The target is a VapC family toxin of a bacterial type II toxin-antitoxin system.

Target sequence: MNRFVLDCSLTMSWCFEDEKSPEGDSVLDGLIQEEREGIVPSLWRLEVVNVLNVAERRGRISTARSLLFLDFLVELPIIVDETPQDFKDILLLSKTYNLSAYDAAYLDLAARSQIPLATLDKKLKVAANDASVPLVNF

Starting binder sequence, the first parent: RWWLVYAARTGLSEKEARRAWFRERLPAIGAVIKAELASLTTPEARKRYRRQVRSELRGYDPDDDDDEDDEEWFERLLRR

The structures described here, and the direction of every change in binding, were computed and have not been confirmed by measurement.

Trial 1: E56→D

The swap shortened an acid on the binder's helix 3. With E56→D introduced, the affinity of the binder for the target was predicted to hold steady. E56 had hydrogen-bonded to the target's S62, including its backbone, and rested against I61, S62 and R65. D56 kept the hydrogen bonds and the contact with R65 but lost touch with I61. Probably what mattered was the acid, which both side chains carry. The parent stayed as it was.

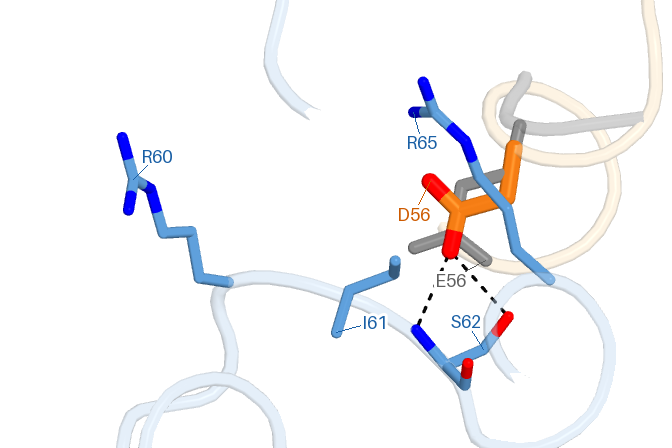
E56→D on the binder, old side chain in gray and new one in orange, with the target's R60, I61, S62 and R65 in blue. Dashes in these pictures mark polar contacts in a single prediction; the text counts only contacts that most of the models share.

Trial 2: F22→Y/E56→D

This variant joined the same helix 3 swap to a new one on helix 2. If F22→Y/E56→D is made, binding to the target is likely to be poorer. F22 had only grazed the target's L68, and Y22 made no lasting contact. D56 still bonded to S62, but the binder's R1 lost its salt bridge with the target's D29 and V5 its contact with I32. Since E56→D alone had been neutral, suspicion falls on F22→Y, perhaps because its hydroxyl is polar beside a greasy leucine. Neither swap was kept.

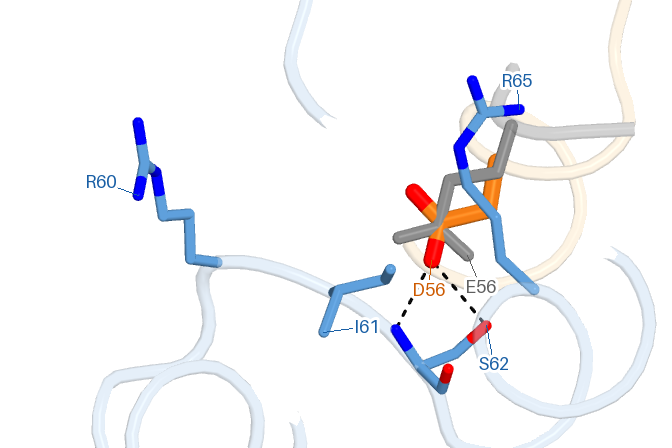
E56→D in the F22→Y/E56→D variant, with the target's R60, I61, S62 and R65.

Trial 3: E36→L/E56→F

Here two acids, one on helix 2 and one on helix 3, gave way to nonpolar side chains. For the E36→L/E56→F variant, we'd expect binding to be far weaker than the parent's. E36 had hydrogen-bonded to the target's T63, though it sat near the target's own E56, a like charge. The binder's E56 had held S62. The model could not place the variant reliably, so no new contacts can be read. Neither new side chain can form those hydrogen bonds, a likely handicap, but the two swaps cannot be separated. The parent was unchanged.

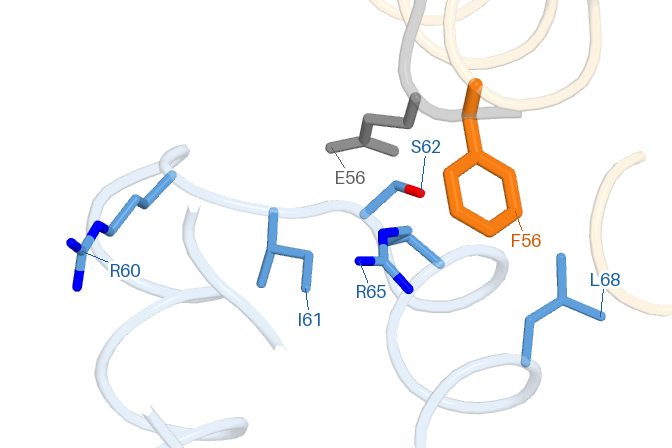
E56→F, with the variant laid onto the earlier design's pose, beside the target's R60, I61, S62, R65 and L68.

Trial 4: W2→F

In the loop before helix 1, a smaller aromatic replaced a larger one. With W2→F introduced, the affinity of the binder for the target was predicted to rise. W2 had touched only the target's F72. F2 kept that contact and added I32 and E75. The smaller ring may simply have fitted better among these side chains while staying aromatic. W2→F was carried forward into a new parent.

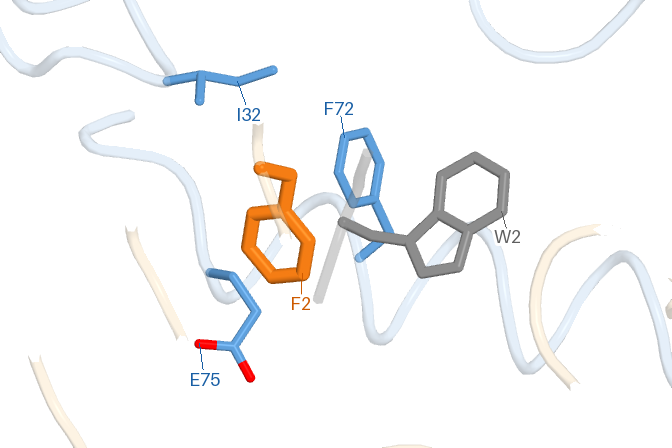
W2→F, with the old binder laid onto the new pose, beside the target's I32, F72 and E75.

Trial 5: Y60→H

Y60 lies in the loop after helix 3. If Y60→H is made, binding to the target is likely to be poorer. The tyrosine had hydrogen-bonded to the target's R65 and lain against both R65 and L68; the histidine touched L68 alone. Elsewhere, the binder's R9 lost its salt bridge with the target's E75, and I29 its contact with A64. Histidine's more polar ring was probably a weaker partner for L68. The parent kept its tyrosine.

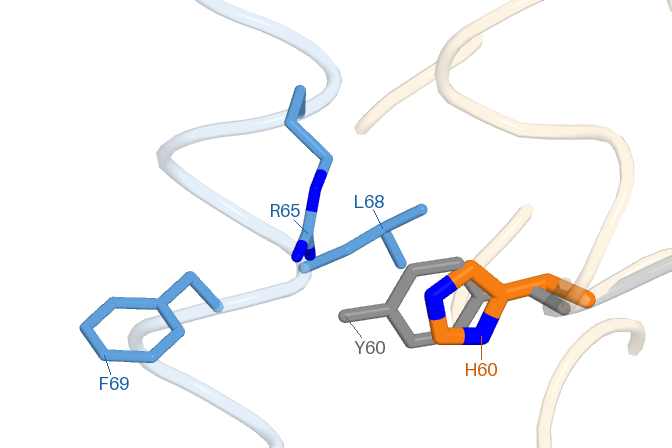
Y60→H, with the target's R65, L68 and F69.

Trial 6: Y60→F

At the same loop position, this swap removed only the tyrosine's hydroxyl. For the Y60→F variant, we'd expect binding to be on par with the parent's. F60 still lay against the target's R65 and L68, but the hydrogen bond to R65 was gone, and the binder's W21 lost its contact with F72. The hydroxyl apparently contributed little, and the nonpolar contact was enough. The swap was not adopted.

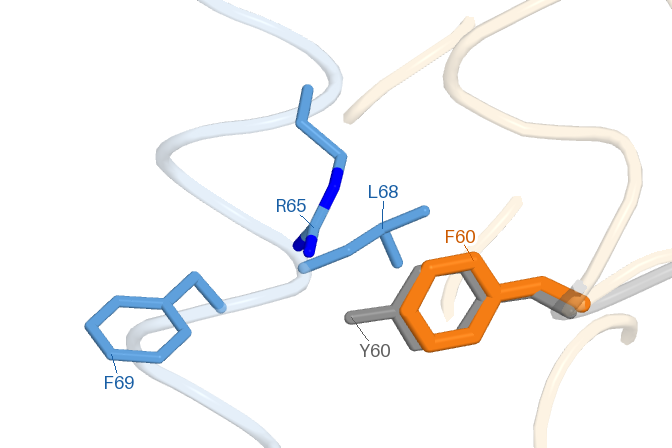
Y60→F, with the target's R65, L68 and F69.

Trial 7: E56→D/Y60→L

The shorter acid returned on helix 3, now with a leucine in the loop after it. With E56→D/Y60→L introduced, the affinity of the binder for the target was predicted to rise. D56 kept all the contacts of E56 with the target's I61, S62 and R65, and its own backbone added a hydrogen bond to R65. L60 touched only L68. At the far end of the chain, the binder's R1 gained a salt bridge with the target's D25. Leucine may suit greasy L68, but it was not tested alone, so the gain belongs to the pair. Both swaps joined the parent.

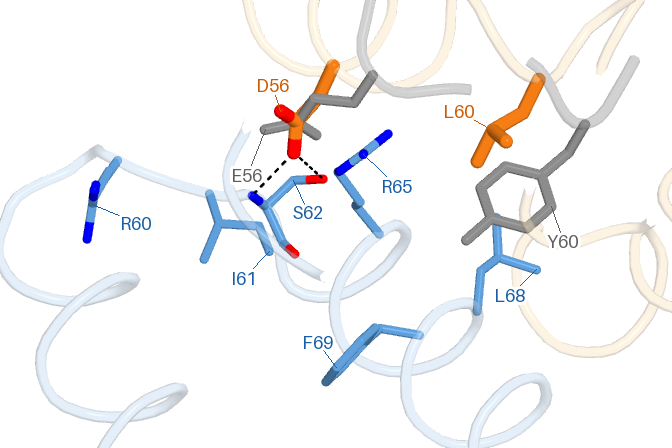
E56→D/Y60→L, with the target's R60, I61, S62, R65, L68 and F69.

Trial 8: F2→L/E36→H

One swap replaced the loop phenylalanine, the other the helix 2 acid. If F2→L/E36→H is made, binding to the target is likely to be poorer. F2 had by now rested against the target's R65, L68, F69 and F72; L2 kept all but R65. H36 made no lasting contact, so the hydrogen bond from E36 to T63 was lost. Losing the aromatic ring and losing that bond are both plausible causes, and the pair does not tell them apart. The parent stood.

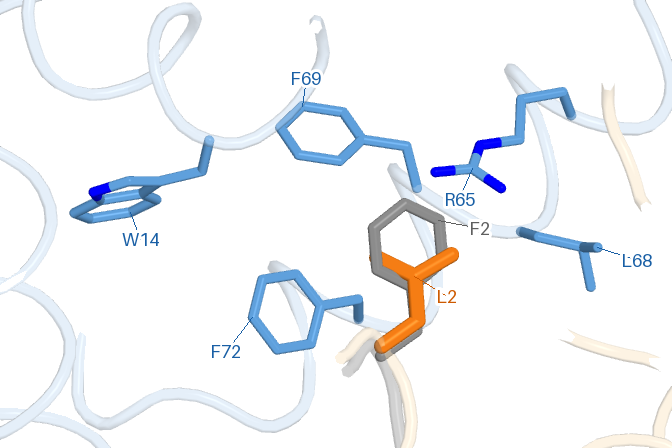
F2→L in the F2→L/E36→H variant, with the target's W14, R65, L68, F69 and F72.

Trial 9: L4→N/R25→Y

These swaps fell on helices 1 and 2. For the L4→N/R25→Y variant, we'd expect binding to be far weaker than the parent's. L4 had lain against the target's I32. R25 had formed salt bridges with the target's D71 and E75 while also touching L68. With both replaced, the model gave no trustworthy arrangement at the interface. Tyrosine carries no positive charge to answer the two acids, which may explain part of the drop, though L4→N could have contributed. Neither swap was retained.

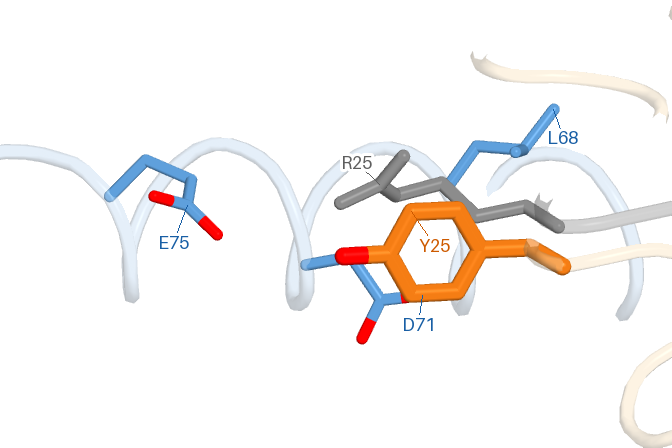
R25→Y in the L4→N/R25→Y variant, with the target's L68, D71 and E75.

Trial 10: I29→V

This helix 2 swap trimmed one nonpolar side chain to a slightly smaller one. With I29→V introduced, the affinity of the binder for the target was predicted to hold steady. Isoleucine and valine both rested against the target's A64 and L68. The likely reason is that the surface stayed greasy where the target is greasy. The parent kept I29.

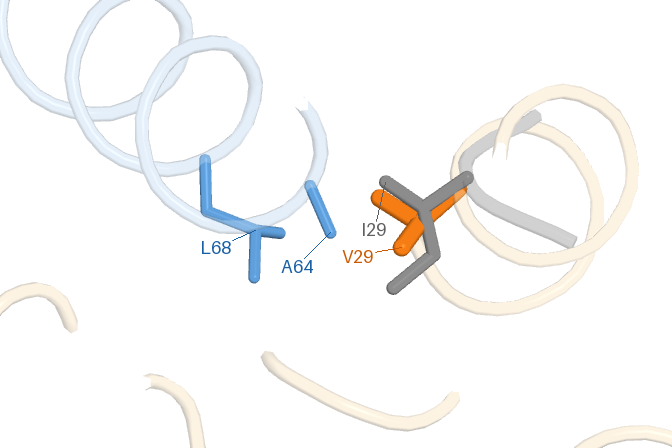
I29→V, with the target's A64 and L68.

Trial 11: R25→N

This time the helix 2 arginine was changed alone. If R25→N is made, binding to the target is likely to be much poorer. R25 had bridged to the target's D71 and E75 and covered L68; for N25 the model offered no reliable placement. Asparagine is polar but uncharged, so it cannot form a salt bridge with either acid, which probably accounts for much of the loss. Arginine stayed in the parent.

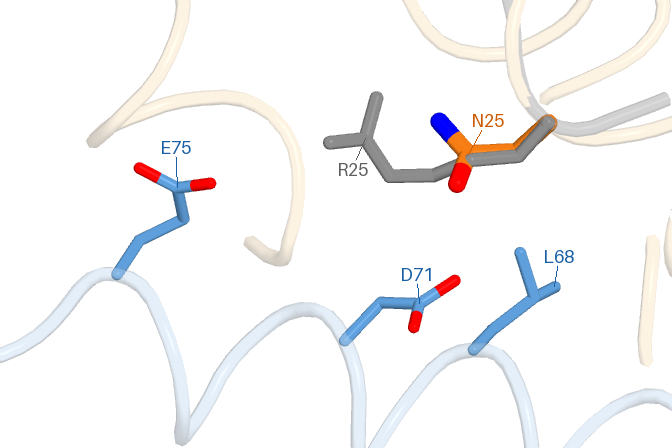
R25→N, with the target's L68, D71 and E75.

Trial 12: L4→E/L57→V

An acid entered helix 1 and a smaller nonpolar residue entered helix 3. For the L4→E/L57→V variant, we'd expect binding to be far weaker than the parent's. E4 made no stable contact, whereas L4 had touched the target's I32. V57 reached L68 but gave up A64 and R65, which L57 had covered. The binder's R1 also shifted its salt bridge from the target's D25 to D29. A charged side chain is a poor match for I32, a probable factor, but the swaps were not separated. The parent was left alone.

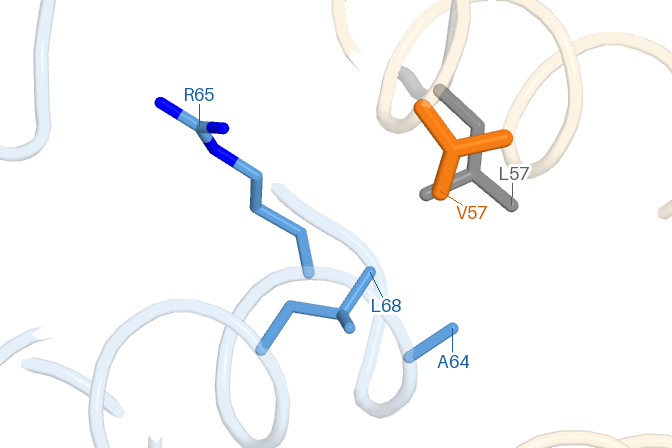
L57→V in the L4→E/L57→V variant, with the target's A64, R65 and L68.

Trial 13: D56→L

On helix 3, leucine replaced the acid now in the parent. With D56→L introduced, the affinity of the binder for the target was predicted to fall sharply. D56 had hydrogen-bonded to the target's S62 and lain against I61, S62 and R65. No dependable pose emerged for L56. Leucine's side chain can neither hydrogen-bond to S62 nor offer a negative charge near R65, a reasonable explanation for the loss. D56 remained.

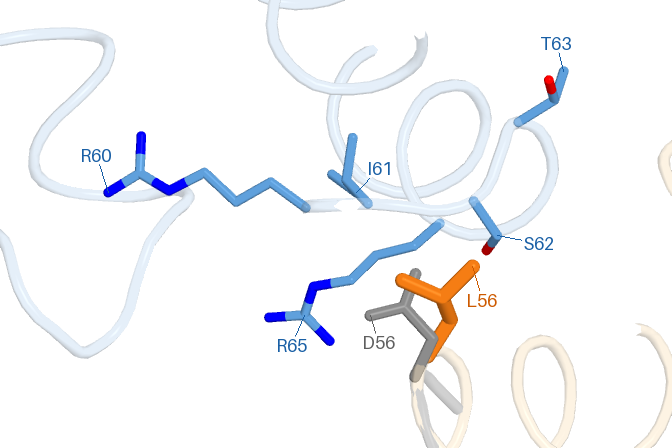
D56→L, with the variant laid onto the earlier design's pose, beside the target's R60, I61, S62, T63 and R65.

Trial 14: R1→N/F2→R

Both swaps sat in the opening loop, moving the arginine along by one position. If R1→N/F2→R is made, binding to the target is likely to be much poorer. R2 took over the old role of R1: a salt bridge with the target's D25, contact with L28, and a like charge near K20. N1 found no lasting partner. What vanished was the hold of F2 on R65, L68, F69 and F72. Because the salt bridge survived, the missing aromatic contact is the likelier cause, though the swaps came together. Neither was carried forward.

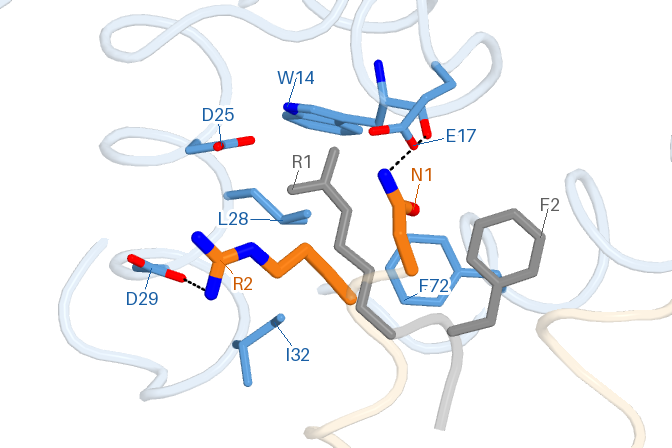
R1→N/F2→R, with the old binder laid onto the new pose, beside the target's W14, E17, D25, L28, D29, I32 and F72.

Trial 15: R1→P/E36→L

One swap changed the first loop residue, the other the helix 2 acid. For the R1→P/E36→L variant, we'd expect binding to be far weaker than the parent's. P1 merely brushed the target's F72, giving up the salt bridge with D25 and the contact with L28. L36 lay against T63 but could not hydrogen-bond to it through its side chain, which may have hurt. The binder's V5 also lost touch with I32. The contacts do not show which swap cost more, and the parent was kept.

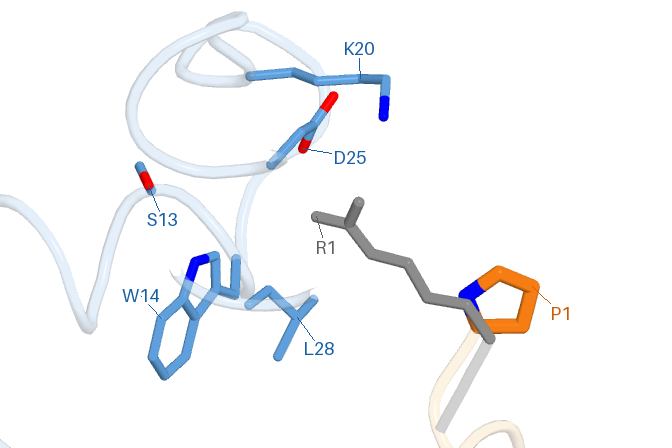
R1→P in the R1→P/E36→L variant, with the target's S13, W14, K20, D25 and L28.

Trial 16: V5→P/R23→D

The first swap lay on helix 1, the second on helix 2. With V5→P/R23→D introduced, the affinity of the binder for the target was predicted to rise. P5 kept the contacts of V5 with the target's I32, E75 and L76 and added F72. Position 23 had no lasting contact before or after. Other contacts were lost, including the salt bridge from the binder's R25 to E75. Proline's nonpolar surface suits this greasy patch, but R23→D was never tested apart from it, so the gain is shared. Both swaps entered the parent.

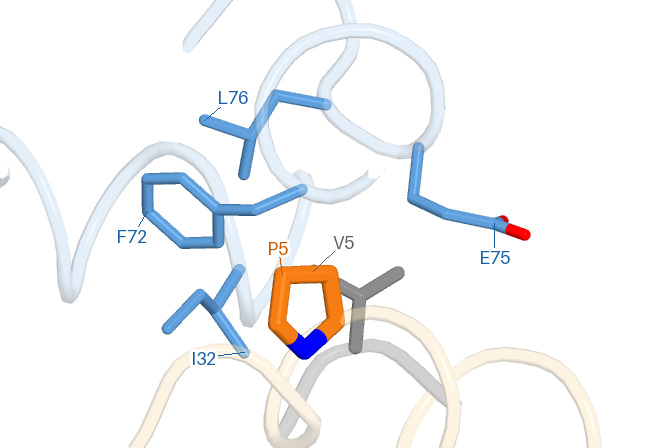
V5→P in the V5→P/R23→D variant, with the target's I32, F72, E75 and L76.

Trial 17: I33→M

On helix 2, one nonpolar side chain replaced another. If I33→M is made, binding to the target is likely to be comparable. Both residues rested against the target's A64, while the binder's W21 gained contact with D71 and L57 with R65. The unchanged greasy contact probably explains the level result. The parent kept I33.

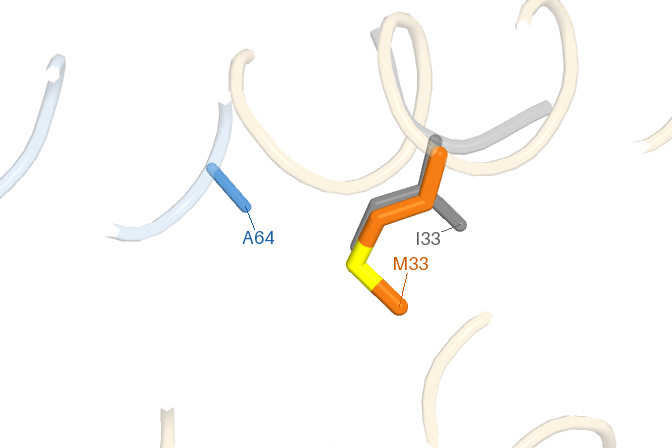
I33→M, with the target's A64.

Trial 18: I29→Q

Position 29 on helix 2 now received a polar side chain. For the I29→Q variant, we'd expect binding to be far weaker than the parent's. I29 had lain against the target's A64 and L68; Q29 touched only L67. Nearby, the binder's R25 exchanged its salt bridge with D71 for one with E75 and lost L68. A polar amide is likely a poor substitute for a nonpolar side chain here. The parent retained isoleucine.

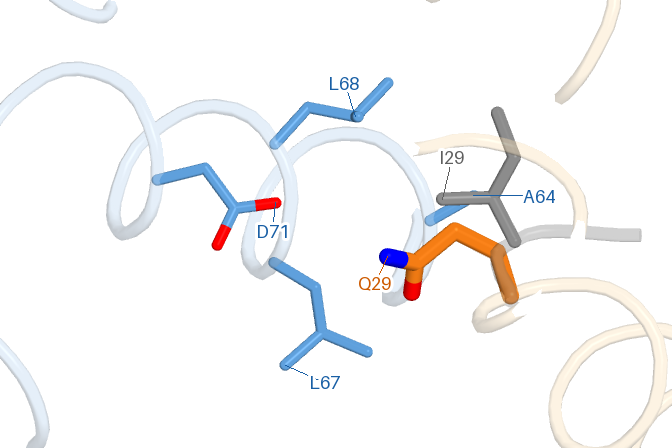
I29→Q, with the target's A64, L67, L68 and D71.

Trial 19: R1→H

The swap changed the first loop residue alone. With R1→H introduced, the affinity of the binder for the target was predicted to hold steady. H1 made no stable contact, so the salt bridge with the target's D25 and the contact with L28 both disappeared. So did the like charge near K20, and that relief may have offset the loss. The swap was not adopted.

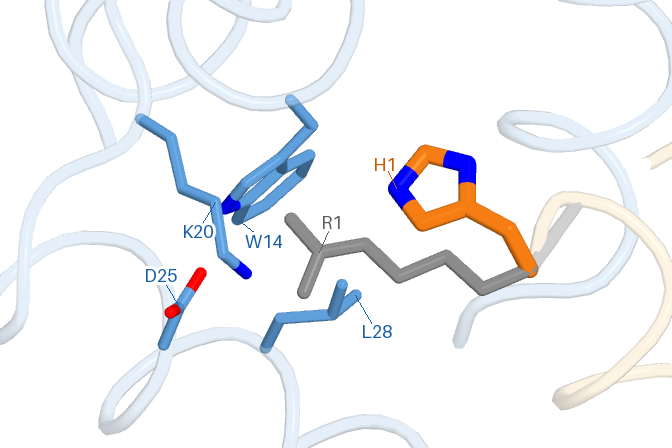
R1→H, with the target's W14, K20, D25 and L28.

The best design overall was the variant from trial 16, which carried W2→F, E56→D/Y60→L and V5→P/R23→D. It was predicted to bind far better than the starting design.

Final binder sequence: RFWLPYAARTGLSEKEARRAWFDERLPAIGAVIKAELASLTTPEARKRYRRQVRSDLRGLDPDDDDDEDDEEWFERLLRR

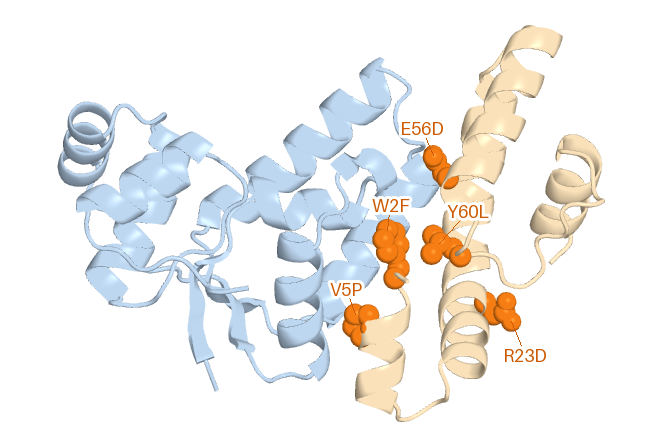
The whole final complex, with the target in pale blue, the binder in pale orange, and the side chains that differ from the start as orange spheres.

What this target wants from a binder

The predictions favor a nonpolar core flanked by well-placed charges. On the binder's helix 2, position 29 should stay nonpolar against the target's A64 and L68: valine served as well as isoleucine, while glutamine was costly. Position 33, against A64, accepted either isoleucine or methionine.

Position 25 calls for arginine, which faces the target's D71 and E75. Asparagine alone brought a large predicted loss, and tyrosine did so alongside another swap. Position 56 calls for a short acid that can hydrogen-bond to S62 near R65. Aspartate and glutamate were about equal when compared directly, and leucine was strongly disfavored.

In the opening loop, phenylalanine at position 2 was favored over tryptophan. Leucine and arginine did worse there, though each came with a second swap. Position 1 is more forgiving, since histidine matched arginine despite losing its contacts. At position 60, phenylalanine equaled tyrosine and histidine was poorer; leucine appeared only in a successful pair.

Other lessons are less certain because the swaps came in pairs. Proline at position 5 looks suitable against I32, F72 and L76. Keeping leucine at position 4 and glutamate at position 36 seems prudent, as every variant that changed either one was predicted to bind less well. Above all, the predictions advise against polar side chains facing A64 and L68, and against losing the charges that meet D71 and R65.